The binder covers a broad face of protein E6 from bovine papillomavirus type 1, where a loop bearing tryptophan, arginine and glutamate lies beside a helix, short strands and several more basic side chains.

Target sequence: MDLKPFARTNPFSGLDCLWCREPLTEVDAFRCMVKDFHVVIREGCRYGACTICLENCLATERRLWQGVPVTGEEAELLHGKTLDRLCIRCCYCGGKLTKNEKHRHVLFNEPFCKTRANIIRGRCYDCCRHGSRSKYP

The starting design, a minibinder of 93 residues, meets this face with its strands and loops.

Starting sequence: HLSPEERRREAIMKRAAKLALKKAKELFGGKSIEYVNVRLSKSGEKAMVTFAIGDDLLIFLYDPDGNFQHVVNLEAHMSEDPEKLKPVYVPKN

Predicted complex (target, then binder):
């Protein structure tokens, strides 16, 4: 696969991290792009997420997580969307779960997790070896 | 026994945590405010103080001189909610 379509105008290249205001490395910028993160704009400046801050933010969220497991059906009811349409990100890396990754939770009776802000998290294939099946952390 | 660099980093974090709590009460005094942690940026020059405020996790950034830089939502970059993509507060010059 030619990476040119992904990297041609990588919107995160050359940006600073929103959280710490330090420059992204090239790897940081690549990771933001592949995770389909949003560029945040403030007063005409664009920002991304450095890996260190991202990992610390997600670890903080997991530590403060209410630990409330939810089924796919409960997630659908909470957000008024089908599971296929509901954006669910990995609690370890922040990447969007594919349709198959979301269906894996249902097929193997692995719950999603609900944060205190009613955000639904799950585990991607790369991260599903972390934590317990019934309650990640 | 802390090295001079370790003492400097600890001082930056302690100052930022105190200032951030005061700032959080100023900006969000009508909501519950729970201190979570403080950490330094990669360079060691900036401090990030995290609070749970209401239903949000908010991160306050301070420079090494104790100047407030901004507060932003932990969910920034990841959220589908446009209000969480906006900065919570940015001081104007």
């Amino acid at each position: 696969m030619d990476l040119k379509p992904f990297a041609r105008t990588n919107p995160f290249s050359g940006l600073d991290c929103l959280w710490c205001r330090e420059p992204l490395t090239e790897v940081d910028a690549f990771r933001c792009m592949v995770k389909d993160f949003h560029v945040v704009i403030r007063e005409g400046c664009r920002y991304g997420a450095c890996t260190i801050c991202l990992e610390n933010c997600l670890a903080t969220e997991r530590r403060l997580w209410q630990g409330v497991p939810v089924t796919g059906e409960e997630a659908e009811l909470l957000h008024g969307k089908t599971l296929d349409r509901l954006c669910i990100r990995c609690c370890y890396c922040g990447g969007k779960l594919t349709k198959n990754e979301k269906h894996r939770h249902v097929l193997f009776n692995e719950p999603f997790c609900k944060t205190r802000a009613n955000i639904i998290r799950g585990r991607c294939y790369d991260c599903c070896r972390h934590g317990s099946r019934s309650k990640y952390p | 026994h802390l090295s001079p660099e370790e003492r400097r980093r600890e001082a930056i974090m302690k100052r930022a945590a105190k200032l951030a709590l005061k700032k959080a009460k100023e900006l969000f005094g009508g909501k519950s405010i729970e201190y979570v942690n403080v950490r330094l940026s990669k360079s060691g020059e900036k401090a990030m103080v995290t609070f749970a405020i209401g239903d949000d996790l908010l991160i306050f950034l301070y420079d090494p001189d104790g100047n407030f830089q901004h507060v932003v939502n932990l969910e920034a970059h990841m959220s589908e909610d446009p209000e969480k993509l906006k900065p919570v507060y940015v001081p104007k010059n």

Every structure and outcome here comes from computational prediction, and none is measured. Each step makes one or two substitutions in the baseline, the best binder so far, and is compared with it.

Step 1 changes V to S at position 36 and M to H at position 78. Binder V36, on the first strand, rests on target L64. Binder M78, in a loop, contacts target F37, L54, L58 and R89, with a backbone hydrogen bond to R89. Against the target, the variant is predicted to perform on par with the baseline. The serine adds a hydrogen bond to target R63, while the histidine keeps only F37 and L58. Gain and loss may cancel, and neither substitution is kept.

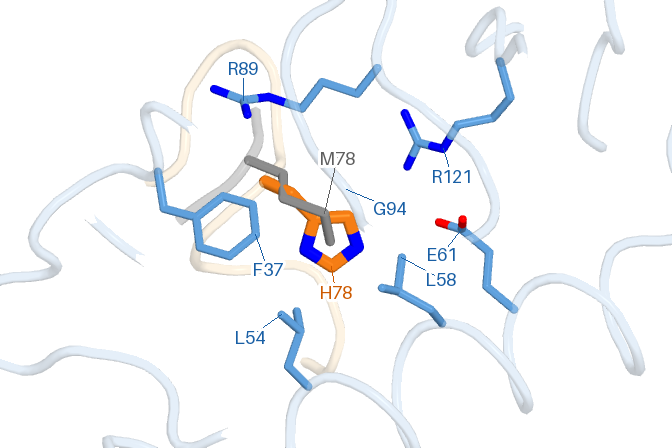
M to H at position 78, with the old side chain gray, the new one orange and target residues, including F37, L58 and R89, blue. Throughout, dashed lines are the polar contacts of just the one model drawn; a bond that most other predictions lack is treated as absent in the text.

Step 2 changes S to K at position 41 and S to L at position 79, both in loops. Binder S41 hydrogen-bonds to target E22, and binder S79 makes a backbone hydrogen bond to target H38. We'd expect binding to be far weaker than the baseline's. The pose shifts, with the lysine against target C20, E22 and I52 and the leucine against W19, V40 and A49. Both hydrogen bonds disappear, as does one from binder S43 to target E22. Added bulk may displace these loops, though the two effects cannot be separated here.

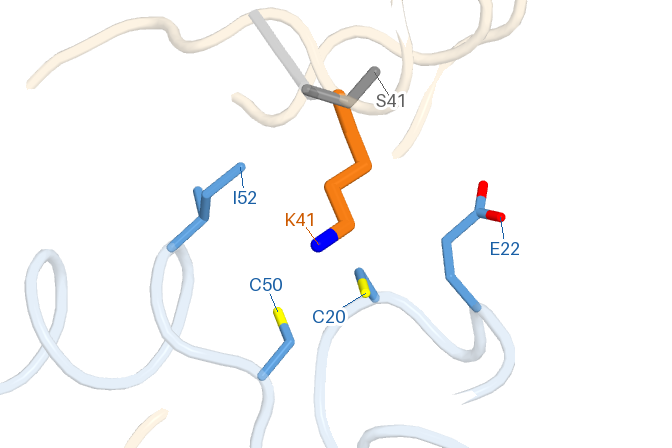
S to K at position 41 near target C20, E22 and I52, with the old binder laid onto the new pose.

Step 3 changes Q to D at position 69, where the fourth strand's glutamine only grazes target R21. In summary, the predicted direction for binding is downward. The aspartate forms a salt bridge with R21, but binder L61 loses target C20 and R21, and binder K46 ends up near that arginine's like charge. The rearrangement may cost more than the salt bridge returns.

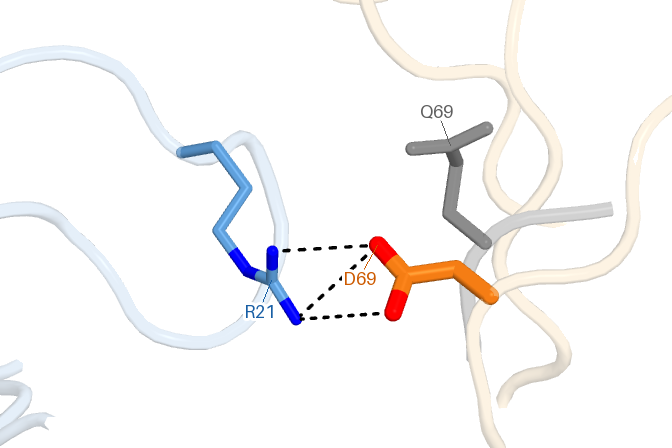
Q to D at position 69, beside target R21.

Step 4 changes N to T at position 37, a first-strand site that hydrogen-bonds to target T60. The modelled variant performs about as well as the baseline, which stays. Threonine makes only faint contact with target T60 and R63, suggesting that the original bond contributes little.

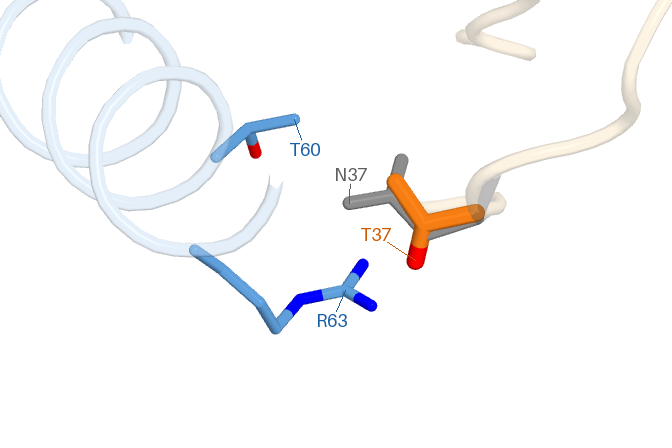
N to T at position 37, with target T60 and R63.

Step 5 changes M to L at position 78 and L to R at position 85. The methionine sits among target F37, L54, L58 and R89, and binder L85, also in a loop, leans on target H38. We'd expect stronger binding than the baseline's, and this variant becomes the baseline. Binder L78 retains target F37, L54 and R89, including the backbone bond. Binder R85 keeps target H38 and adds a backbone hydrogen bond to R42, while binder E80 gains a hydrogen bond to target H38. Extra polar anchoring around a preserved hydrophobic contact may explain the gain, which belongs to the pair.

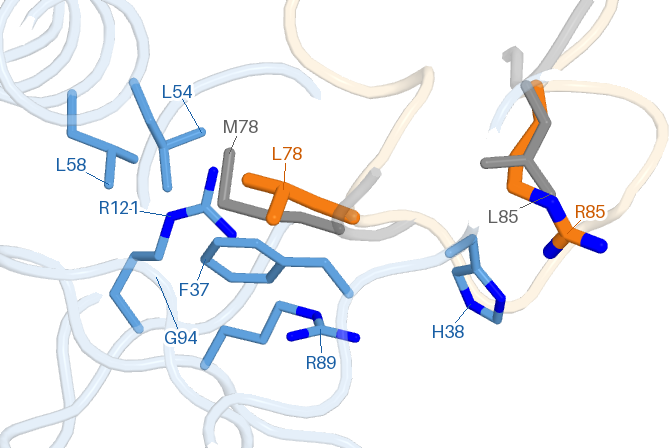
M to L at position 78 and L to R at position 85, with target F37, H38, L54 and R89.

Step 6 changes H to W at position 70. This fourth-strand histidine hydrogen-bonds to target R21 and the backbone of L18. The summary for predicted binding is no change, so histidine stays. Tryptophan spreads over target L18, R21, R42 and Y47, trading hydrogen bonds for broader packing without evident profit.

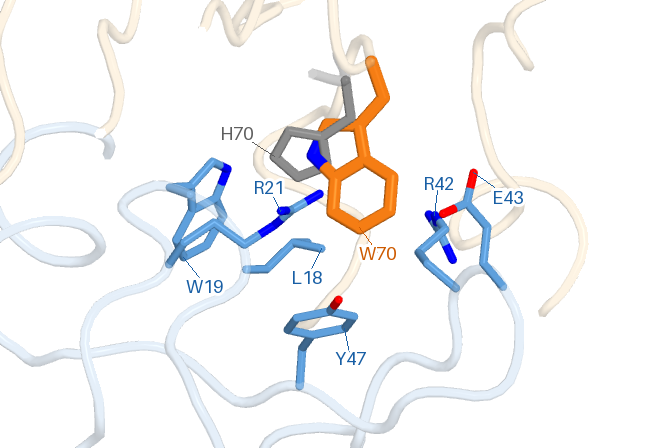
H to W at position 70, among target L18, R21, R42 and Y47.

Step 7 changes D to I at position 56 and L to M at position 57, on the third strand. The aspartate skims target W65 and R116, and the leucine lies against C57, T60, E61 and W65. Against the target, the variant is predicted to match the baseline, and it is set aside. Isoleucine finds no lasting partner, while methionine keeps target T60, E61 and W65, apparently doing much the same job as leucine.

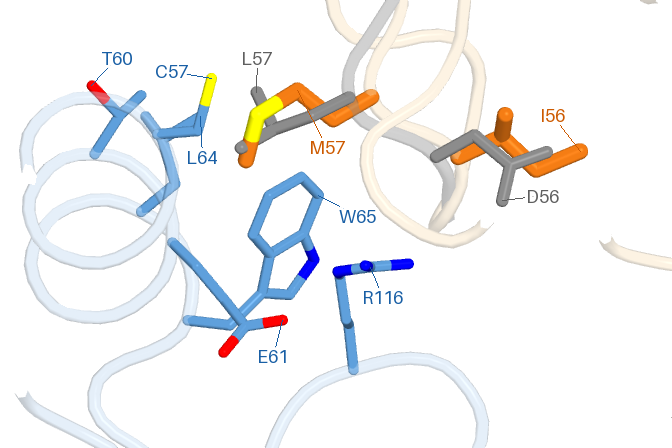
D to I at position 56 and L to M at position 57, near target T60, E61, W65 and R116.

Step 8 changes S to H at position 41, replacing the serine that touches and hydrogen-bonds to target E22. We'd expect binding to fall far below the baseline's. Histidine bonds to the backbone of target R21 and E22, and binder K42 gains a salt bridge to E22, yet binder S43 loses its side-chain bond to that glutamate. The same loss accompanies lysine in step 2, suggesting that this loop needs a small residue at position 41 to hold the glutamate properly.

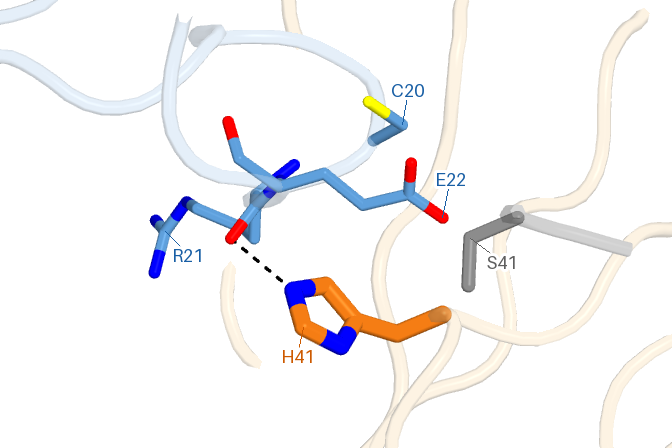
S to H at position 41, beside target C20, R21 and E22.

Step 9 changes H to I at position 70, removing the ring that bonds to target R21 and the L18 backbone. In summary, predicted binding moves in neither direction, and the baseline stands. Isoleucine merely brushes target R21 and R42. Taken with step 6, this suggests that the histidine's hydrogen bonds are dispensable.

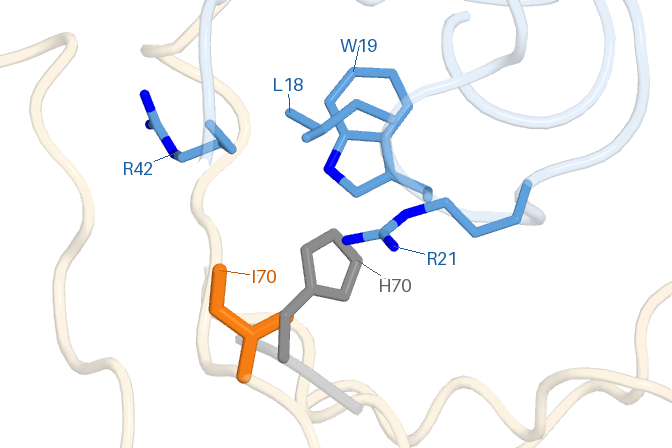
H to I at position 70, with target L18, R21 and R42.

Step 10 changes I to T at position 59, on the third strand, where isoleucine contacts target C57. The variant is predicted to perform slightly better than the baseline and replaces it. Threonine rests on target W19, and binder A76 picks up target V40, while other contacts come and go. A smaller, more polar residue may fit more easily here, but the contacts give no clear explanation.

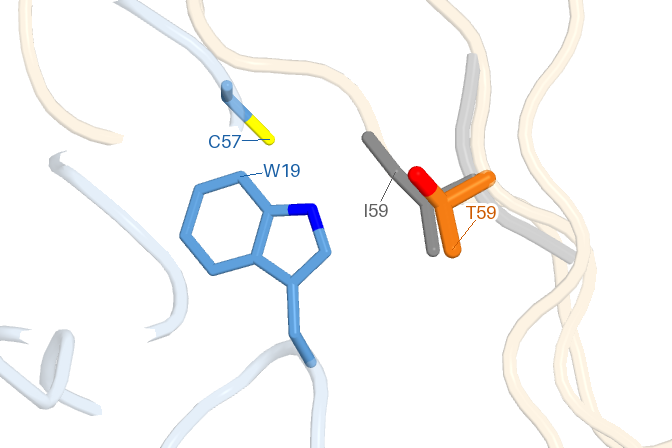
I to T at position 59, with target W19 and C57.

Step 11 changes A to E at position 11 and L to N at position 74. The alanine, in the binder's first helix, has no stable target contact, while the loop leucine touches target W19, C57 and L58. We'd expect binding on par with the baseline's, so neither is kept. The glutamate also finds no partner. Asparagine stays against target C57 and hydrogen-bonds to W19, perhaps making up for lost hydrophobic contact.

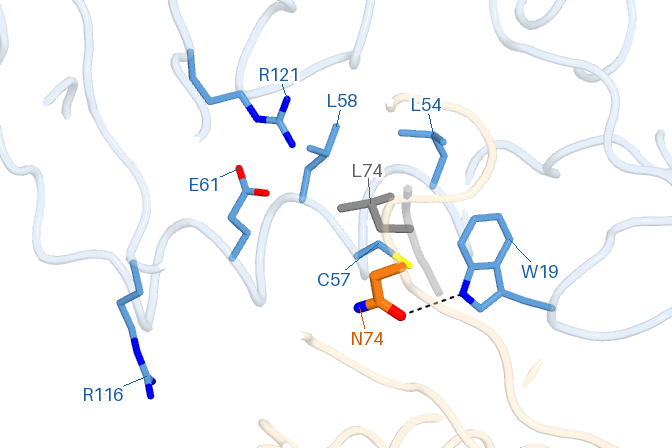
L to N at position 74, near target W19, C57 and L58.

Step 12 changes L to N at position 74 alone, again replacing the leucine against target W19, C57 and L58. The predicted direction for binding is flat, and leucine stays. Asparagine repeats its bond to target W19 and its contact with C57. Position 11 is therefore unlikely to be masking an effect in step 11.

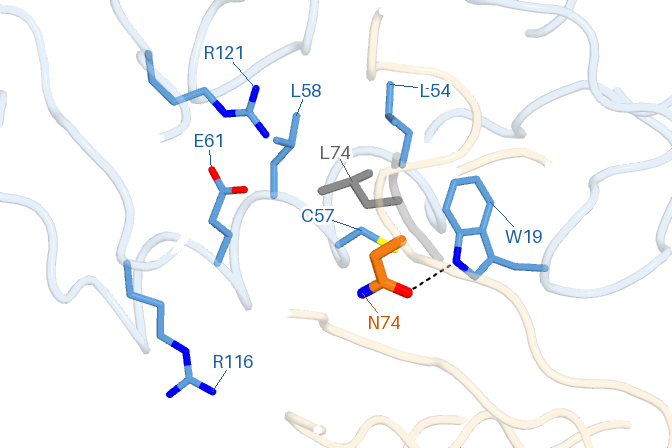
L to N at position 74, with target W19, L54, C57 and L58.

Step 13 changes E to L at position 80. This loop glutamate hydrogen-bonds to target H38, touches C87 and forms salt bridges with R89 and K96. Against the target, the modelled variant is level with the baseline and is not adopted. Leucine keeps only target C87. The lost charge pairs may be worth little overall, as is common when water competes for them.

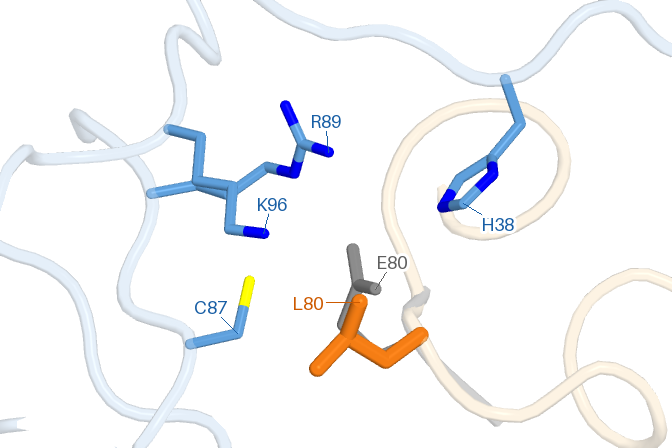
E to L at position 80, among target H38, C87, R89 and K96.

Step 14 changes L to I at position 78, where leucine lies on target F37 and R89 and makes a backbone bond to R89. We'd expect binding much like the baseline's, so leucine remains. Isoleucine reproduces these contacts, suggesting that the site accepts either branching pattern.

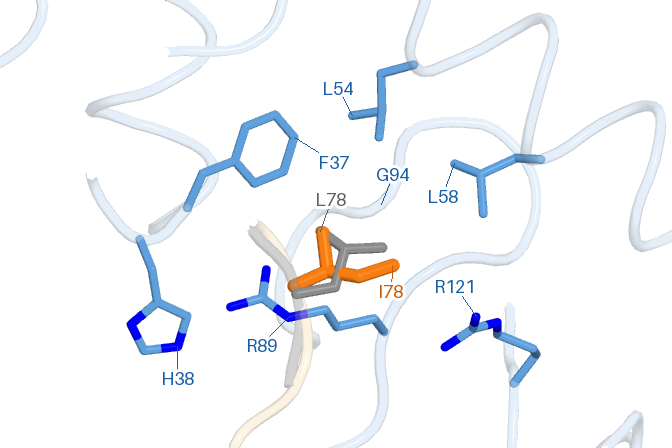
L to I at position 78, near target F37, L54 and R89.

Step 15 changes H to Y at position 77. The loop histidine nestles among target L18, W19, V40, G48 and A49, bonds to the backbones of H38 and G48, and pairs its own backbone with that of H38. In summary, predicted binding is unchanged, as is the baseline. Tyrosine keeps most of the packing and the backbone pairing, and bonds to the backbones of target L18 and G48. Either polar ring seems able to fill this pocket.

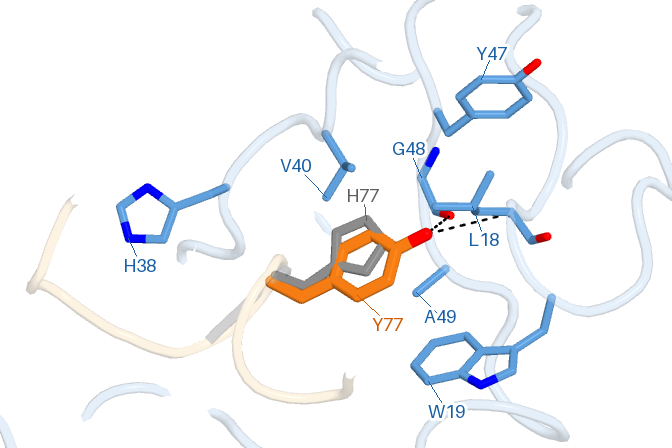
H to Y at position 77, among target L18, W19, H38, V40 and G48.

Step 16 changes V to E at position 72, a fourth-strand site resting on target L18 and W19. The variant is predicted to perform slightly better than the baseline and is carried forward. Glutamate keeps target L18, gives up W19 and forms a salt bridge with R42. Its carbon stem probably preserves some packing while its charged tip reaches the arginine.

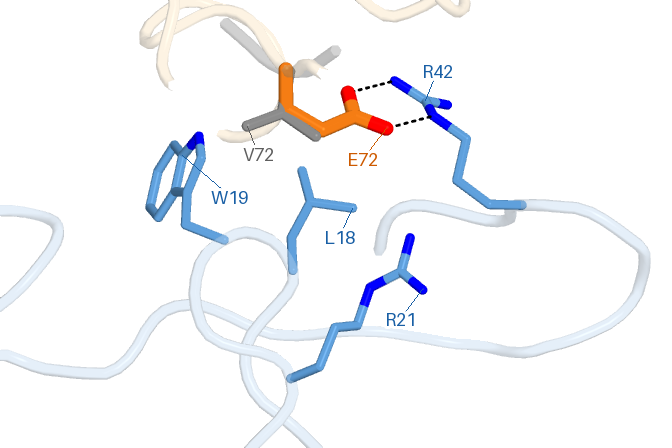
V to E at position 72, with target L18, W19 and R42.

Step 17 changes L to F at position 61 and N to Y at position 73, on the third and fourth strands. The leucine covers target C20 and R21, and the asparagine hardly reaches W19. We'd expect weaker binding than the baseline's. Phenylalanine contacts target W19 instead, tyrosine remains at its margin, and binder S41 loses its hold on target E22. Disturbing that loop is a plausible cause, though neither substitution can be singled out.

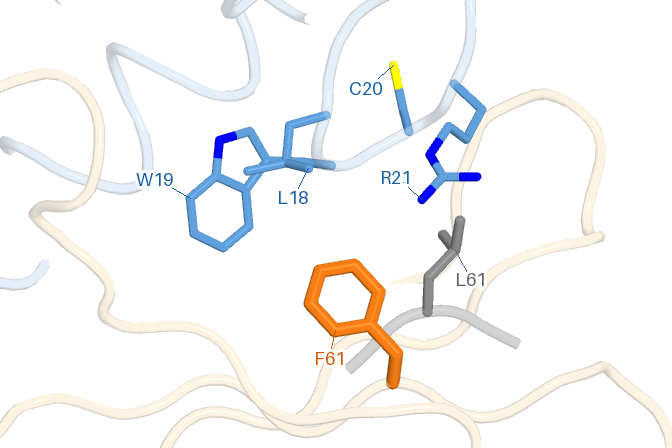
L to F at position 61, beside target W19, C20 and R21.

Step 18 changes L to I at position 74 and H to I at position 77. The leucine now contacts target C57, L58 and E61, and the histidine occupies the pocket by target W19 and V40, bonding to the H38 and G48 backbones. The summary for predicted binding is no shift, and the baseline holds. Binder I74 touches target W19, L54, C57 and L58. Binder I77 loses the side-chain hydrogen bonds but keeps the pocket and backbone pairing, and adds target F37. Filling this space may matter more than polarity.

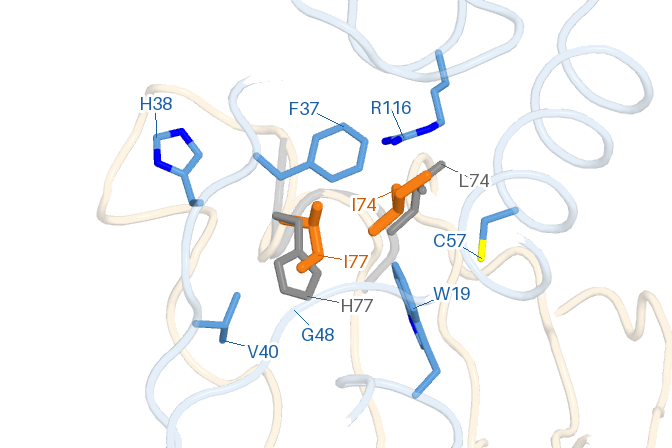
L to I at position 74 and H to I at position 77, with target W19, F37, H38, V40 and C57.

The best design in the series is the step 16 variant, with predicted binding far better than the starting design's. It carries I to T at position 59, V to E at position 72, M to L at position 78 and L to R at position 85.

Final sequence: HLSPEERRREAIMKRAAKLALKKAKELFGGKSIEYVNVRLSKSGEKAMVTFAIGDDLLTFLYDPDGNFQHVENLEAHLSEDPEKRKPVYVPKN

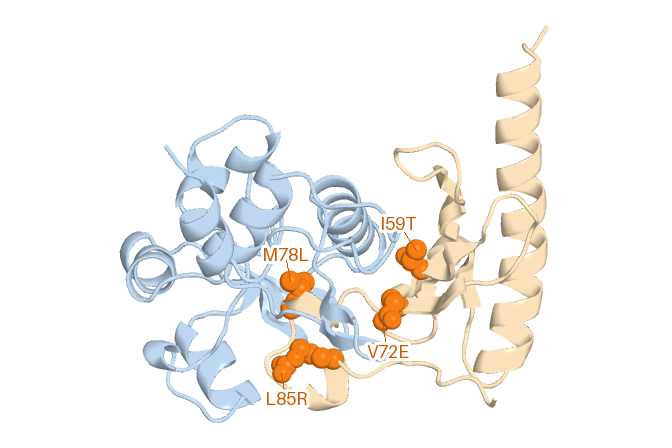
The final complex, with the target pale blue, the binder pale orange and side chains that differ from the start as orange spheres.

Against this target, the predictions favor a binder loop with small hydroxyl side chains, S41 and S43, holding target E22. They favor leucine at position 78, against target F37 and R89, together with arginine at position 85, beside target H38 and R42. Smaller advantages come with threonine at position 59 and with glutamate at position 72, within reach of target R42.

Much of the remaining modelled interface is packing. Binder M48 and L61 cover target C20, binder L57 and L74 lie along the target helix around E61, and position 77 fills the pocket by target W19 while pairing its backbone with H38. Histidine or tyrosine serves there, as does isoleucine alongside isoleucine at position 74. Binder positions 37, 70, 74 and 80 tolerate the replacements tried without gaining from them.

The predictions disfavor a bulky residue at position 41 most strongly, and also aspartate at position 69 and the aromatic pair at positions 61 and 73. Each of these variants makes new contacts but disturbs the binder's hold on the target loop from C20 to E22, so preserving that fit appears to matter more than adding interactions around it.